Scientist: What is the target, and where does the binder sit?

Colleague: It is a bacterial NAD(P)H-dependent oxidoreductase, possibly just one domain. The 63-residue minibinder lays its first helix along a largely hydrophobic groove and pairs its third strand with a target strand. Every structure, gain, loss and tie discussed here is a computational estimate, not a measurement.

Scientist: The target sequence is MTCFKTGNACSFDDDFNLIAPAILEADAVVYTMPVYWYSIPAQIKGVIDRIFSLVVGGKDVAGKKMGLICCCEEHNPTVMDGVRIPIERTAALLKWDMVGQVLIPGVLNEREIKKTNGCKQAAELAHKF

The starting binder, our running best, is MTLEEVFEDALLAAAPTPRPPGPPRSVVDGPDDDGIRFVVAELDLSADPRRSSPIIIIPRRER

Predicted complex (target, then binder):
């Protein structure tokens, strides 16, 4: 319901119509996600696609910092390529500064993540913002 | 909650095993905060609404 800006009515009860304008006005954003079918989960992709819509509509998005946090169950880290590469390429197109990534393969759940150094990596990434 | 803790929780929320969805959250900076301002938007990632994952948004600092 509440957009971060007054003005355009939201057309659907979906979160990306509220989230993408907030991202547009922010200095930084960090996406976090698992891998769904070797790719970006659809709901997050909707947010990303909405940002592009706003750019085509004339909004200036350049100069943001961004980060990525991603986990996958498979041990081969290239399983996350379908998340990482599109996000890196769209960040470059938008002139966003990808200041860091936390990519943790081989973990099923929070307990397993805690056995990695991932939480330390996430805390260190926070320092870049 | 510190920004480090927000990032650590976001990593845990990125686990392949689903976490129940929560309501969208905003963390409102206090009057005497240390300059860290962020919003955690929890986006529901599942066909089953029990899954969410945060997008951490750091609003523009006004000058």
């Amino acid at each position: 319901m509440t957009c971060f800006k007054t003005g355009n009515a939201c057309s659907f009860d979906d979160d990306f119509n509220l989230i993408a304008p907030a991202i547009l006005e922010a200095d930084a954003v960090v996406y976090t996600m698992p891998v769904y079918w070797y790719s970006i989960p659809a709901q997050i992709k909707g947010v990303i696609d909405r940002i592009f819509s706003l750019v085509v509509g004339g909004k200036d998005v350049a100069g943001k910092k961004m980060g990525l946090i991603c986990c996958c169950e498979e041990h081969n880290p290239t399983v996350m390529d379908g998340v990482r590469i599109p996000i890196e390429r769209t960040a470059a197109l938008l002139k966003w500064d990808m200041v860091g990534q936390v990519l943790i393969p081989g973990v099923l759940n929070e307990r397993e993540i805690k056995k990695t150094n991932g939480c330390k990596q996430a805390a260190e990434l926070a320092h870049k913002f | 909650m510190t920004l480090e803790e927000v990032f650590e929780d976001a990593l845990l929320a990125a686990a392949p095993t689903p976490r129940p969805p929560g309501p969208p959250r905003s963390v409102v900076d206090g009057p005497d905060d240390d300059g860290i301002r962020f919003v955690v938007a929890e986006l529901d990632l599942s066909a089953d609404p029990r899954r969410s994952s945060p997008i951490i948004i750091i609003p523009r600092r006004e000058r």

How does the binder fare with the mutations F7R+T17A?

Colleague: It is expected to be a much weaker binder. F7 rested against target V30, A122, L125, A126 and F129, while T17 hydrogen-bonded to target L108. Charge in that greasy patch may be costly, but no reliable placement emerges to show it.

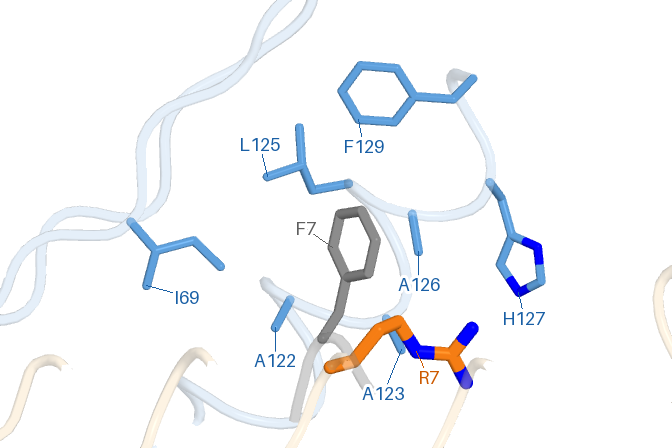
F7R near target A122, L125 and F129, with the old side chain gray, the new one orange and target residues blue. Each close-up shows one of several predicted models, with close polar atoms joined by dashes; the discussion ignores those that don't recur across predictions.

Scientist: What about F7A+A10Q+L12V?

Colleague: A weaker binder is expected, with no dependable pose. A10 touched target T32, and L12 reached target E110, I113 and K114. Trimming two hydrophobic side chains while enlarging A10 could spoil the helix's fit.

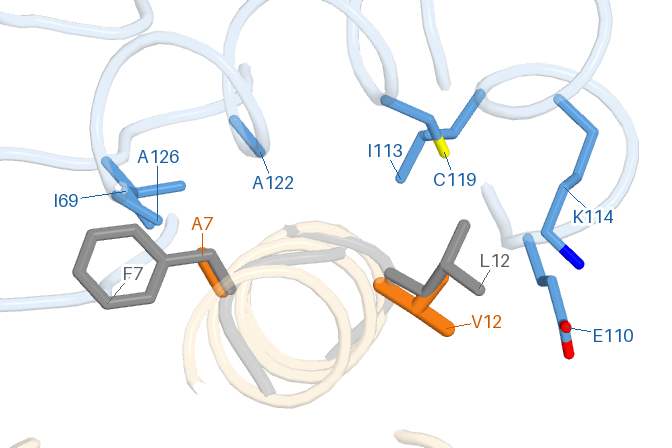
F7A and L12V near target I113, A122 and A126.

Scientist: And F7V+E8V+R60K?

Colleague: Predicted binding is about unchanged. V7 keeps only target A122 and A126, V8 adds target A122, and K60 lacks arginine's salt bridge to target D27. The aromatic ring seems dispensable here, perhaps because V8 compensates.

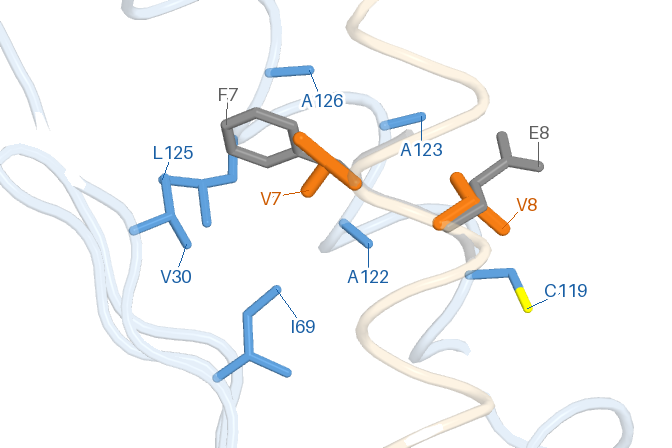
F7V and E8V beside target C119, A122 and A126.

Scientist: What does E8Q+I57L do?

Colleague: This candidate is expected to bind similarly. Q8 hydrogen-bonds to target C119's backbone, and L57 adds target A26 and V29 to A22 and I23. Losing binder R60's salt bridge may offset that.

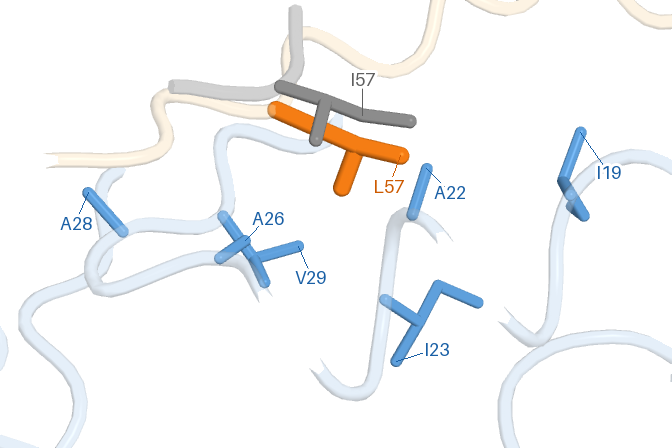
I57L among target A22, I23, A26 and V29.

Scientist: How about E4T+R19H?

Colleague: No real change in binding is predicted. T4 loses the hydrogen bond to target H127, and H19 gives up the salt bridge to target E110. Neither link appears essential here.

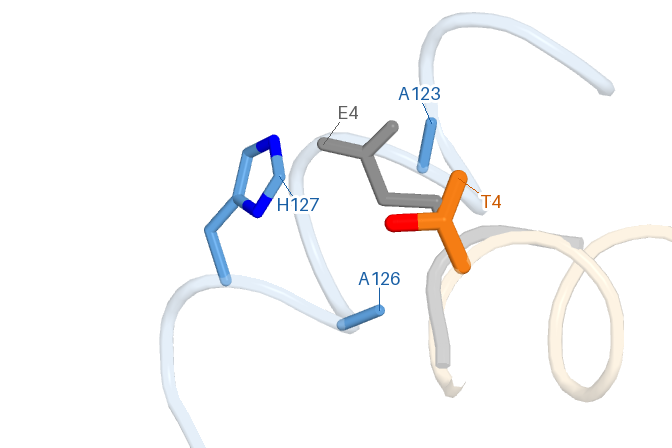
E4T near target A123 and H127.

Scientist: And L11N+P54H?

Colleague: Expected binding stays level. L11 nestled among target I69, I113, G118, C119 and A122. Asparagine touches fewer of these but hydrogen-bonds to C119's backbone, possibly compensating. H54 pairs its backbone with target T32.

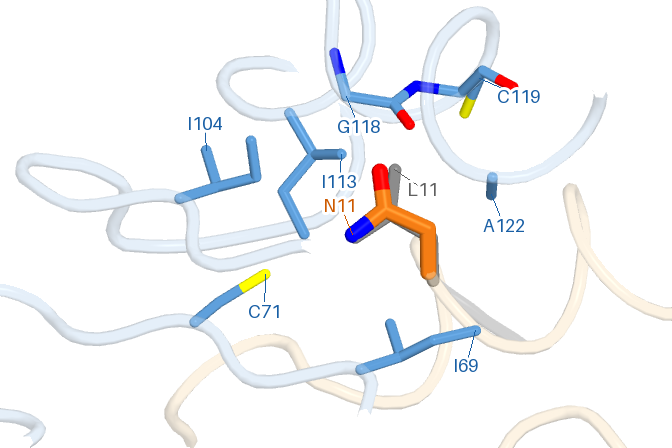
L11N among target I69, G118 and C119.

Scientist: What comes of R19K+E42I?

Colleague: It is expected to be neither a stronger nor a weaker binder. Lysine preserves the positive charge and the salt bridge to target E110. E42 only grazed target D15, and isoleucine finds no lasting partner.

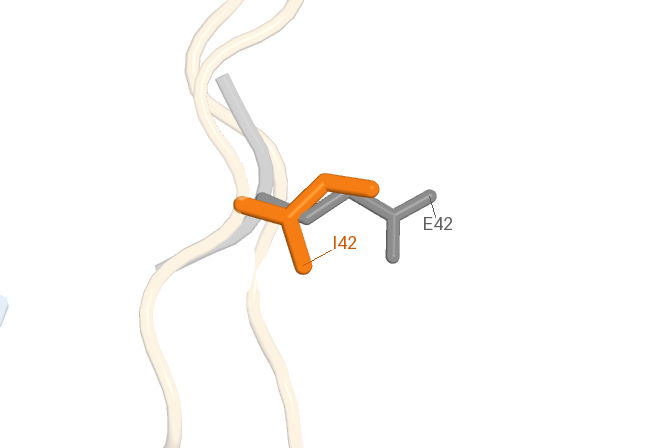
E42I, with no target residue close enough to draw.

Scientist: And L3M+P16R+L43A?

Colleague: The prediction is a comparable binder. The pose moves, and R16 trades proline's contacts with target C72, E73, V107 and L108 for a salt bridge to E110. M3 still meets target A126, while A43 is too short to retain much of leucine's contact with target D15, Q43 and I44.

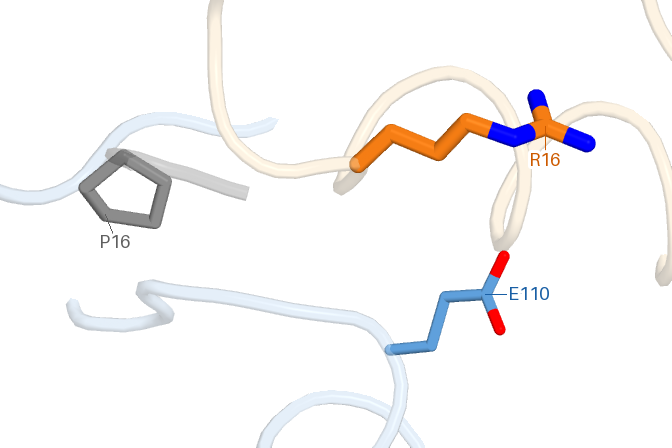
P16R near target E110, with the old binder laid onto the new pose.

Scientist: What happens with L11R+I55Q?

Colleague: Expect a far weaker binder, with no trustworthy placement. The pocket around binder position 11 accepted small, neutral asparagine but may not accommodate long, charged arginine. Replacing I55, which leaned on target Y31, could also contribute.

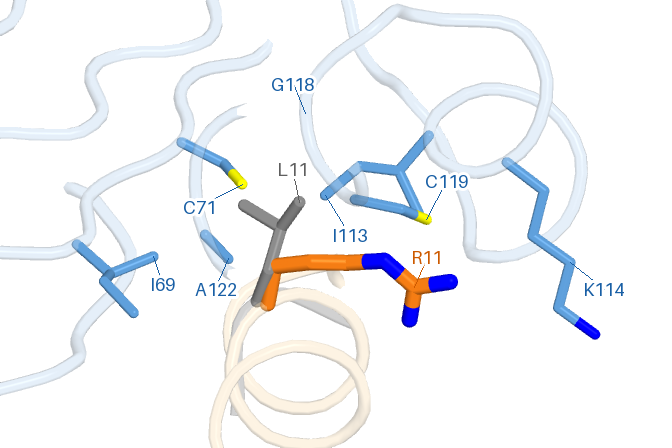
L11R near target I69, I113 and A122.

Scientist: And T17Y+P54S?

Colleague: Binding is predicted to hold steady. Y17 keeps the backbone pairing with target L108, which needs no particular side chain. S54 adds hydrogen bonds to target T32, while binder S53 loses one.

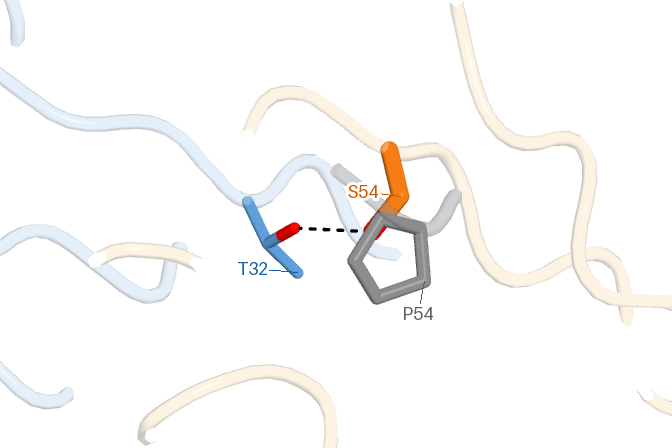
P54S beside target T32.

Scientist: What about E4D+A14S?

Colleague: An equally strong binder is expected. The shorter D4 still hydrogen-bonds to target H127. S14 retains alanine's contacts with target M33 and C71, and its added hydrogen bond to M33's backbone brings no evident benefit.

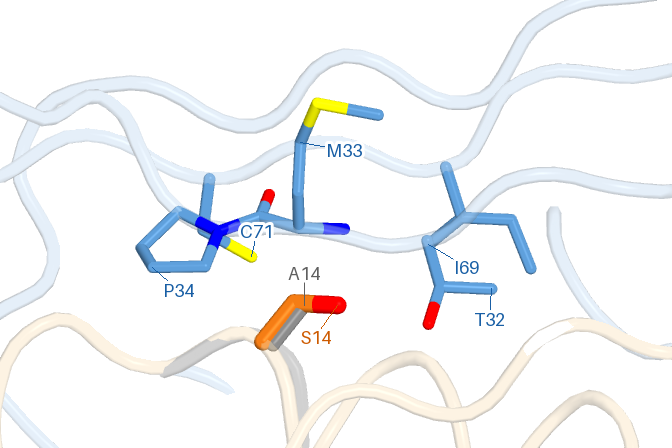
A14S beside target M33 and C71.

Scientist: And I55R+P59I?

Colleague: This is expected to be a stronger binder, and becomes the running best. The third strand slips by one residue. R55 leaves isoleucine's contact with target Y31 and pairs its backbone with target T32. I59 pairs with target D27 and A28 and touches F129, where proline only brushed A26 and D27. Replacing proline supplies a backbone NH, which may favor this pairing, though neither mutation is tested alone.

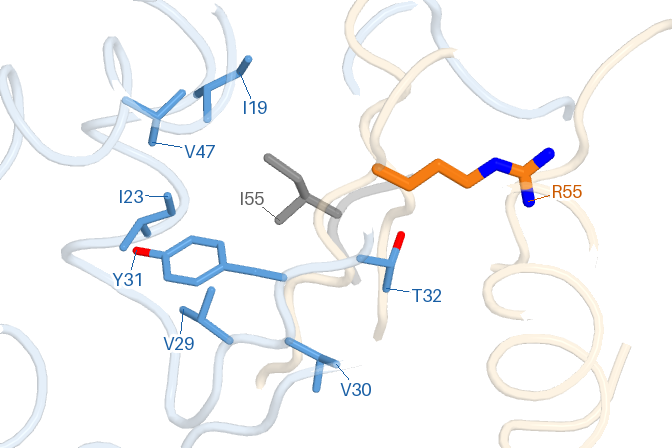
I55R near target V30, Y31 and T32.

Scientist: From there, what does P54G+I56A+I57F do?

Colleague: It gives what is expected to be a weaker binder. G54 largely abandons proline's contacts with target M33, P41 and I44. A56 keeps target Y31 but loses I44 and V47, while F57 preserves the pairing with target V30. Lost hydrophobic coverage is a plausible cause.

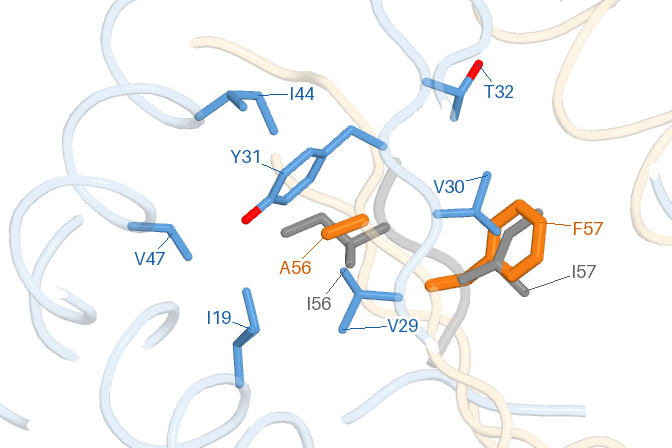
I56A and I57F near target V30, Y31, I44 and V47.

Scientist: And A14S+A15L+P24R?

Colleague: A stronger binder is expected, making this the running best. Alanine 15 touched only target N109, whereas leucine also reaches C71, V107 and I113. S14 stays against target M33, and R24 has no stable partner. The pose shifts, bringing binder P31 and D32 to target H127 and binder F38 to target F129. Leucine's extra burial may help, but its effect isn't isolated.

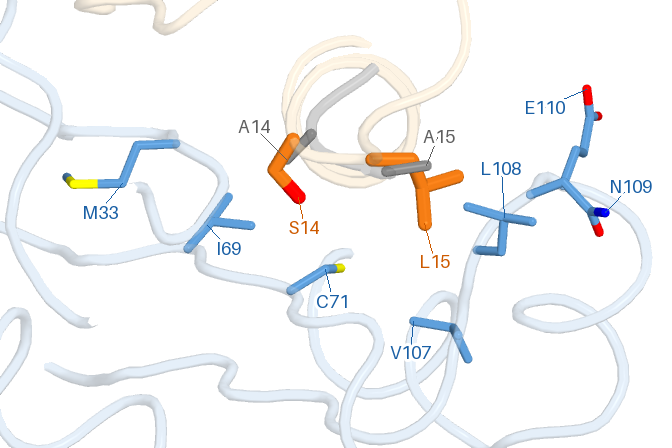
A15L and A14S near target M33, C71 and V107.

Scientist: How does L15V+S26R compare?

Colleague: It is expected to be a much weaker binder. V15 touches target L108, N109 and I113 but loses C71 and V107, and the binder's P31, D32 and F38 contacts vanish. Valine may be too short, though S26R could matter indirectly despite neither side chain holding the target.

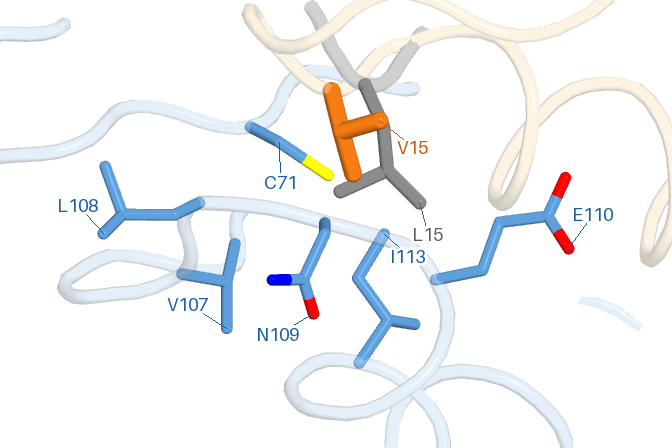
L15V near target C71, V107 and I113.

Scientist: And L3F+R19Q+L43M?

Colleague: The prediction points to a weaker binder. F3 adds target F129 to A126, and M43 keeps target I19, but neutral Q19 loses the salt bridge to target E110. That loss was tolerated earlier, so the cause is unclear.

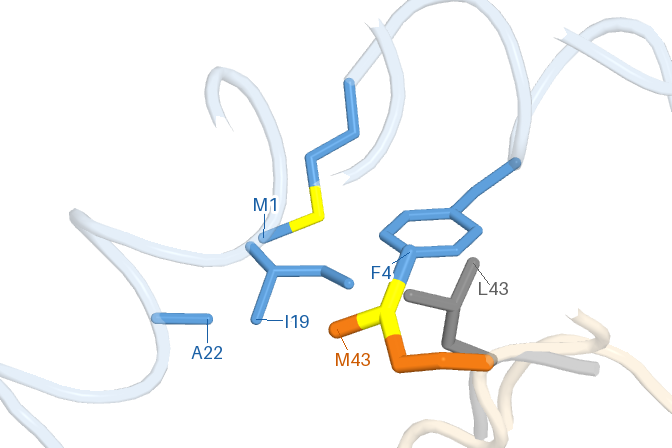
L43M near target I19 and A22.

Scientist: What about P31D+L45P?

Colleague: This candidate is expected to be a weaker binder. D31 loses proline's contact with target H127. P45 keeps target Q43 but lacks leucine's reach to F12 and I44. Both losses of nonpolar contact may count.

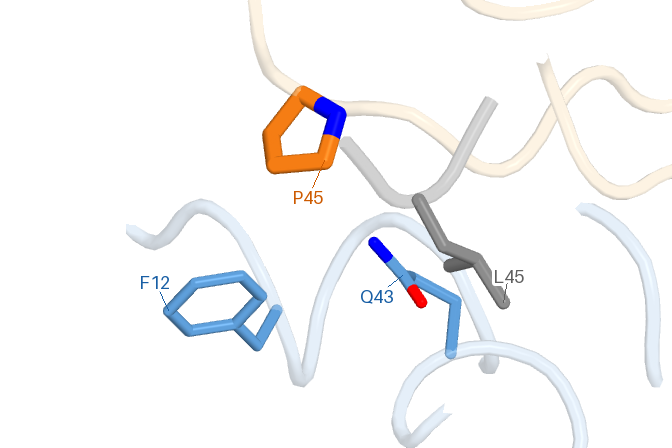
L45P near target F12 and Q43, with the old binder laid onto the new pose.

Scientist: Which design is best overall?

Colleague: The one carrying A14S+A15L+P24R+I55R+P59I. It is expected to be a much stronger binder than the start, with a confidently modelled interface.

Its sequence is MTLEEVFEDALLASLPTPRPPGPRRSVVDGPDDDGIRFVVAELDLSADPRRSSPRIIIIRRER

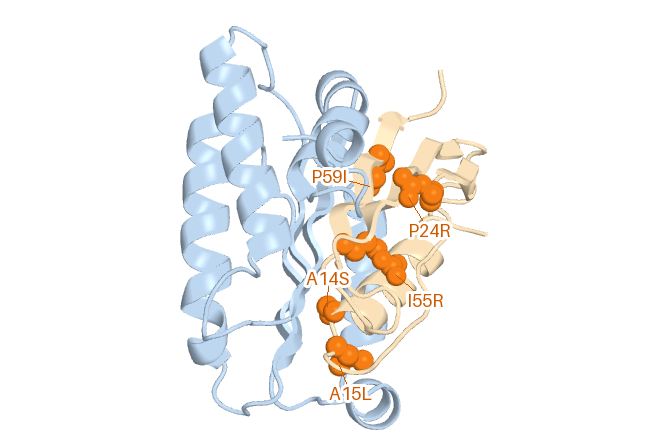
The final complex, target pale blue and binder pale orange, with side chains changed from the start as orange spheres.

Scientist: So what does this target want?

Colleague: The predictions favor hydrophobic side chains along the groove: binder F7 against target V30, L125 and F129, L11 against target I69 and A122, and L15 reaching target C71 and V107. They also favor backbone pairing of binder positions 55, 57 and 59 with target T32, V30 and A28, with isoleucine replacing proline at 59. Nonpolar binder L45, P54 and I56 cover the patch around target I44, and binder R19 offers a positive charge to target E110.

Extra hydrogen bonds from side chains showed little predicted benefit. The results argue against arginine at binder position 7 or 11 and against shrinking 15, 45, 54 or 56 in the final arrangement, though each warning comes from mutations made in combination.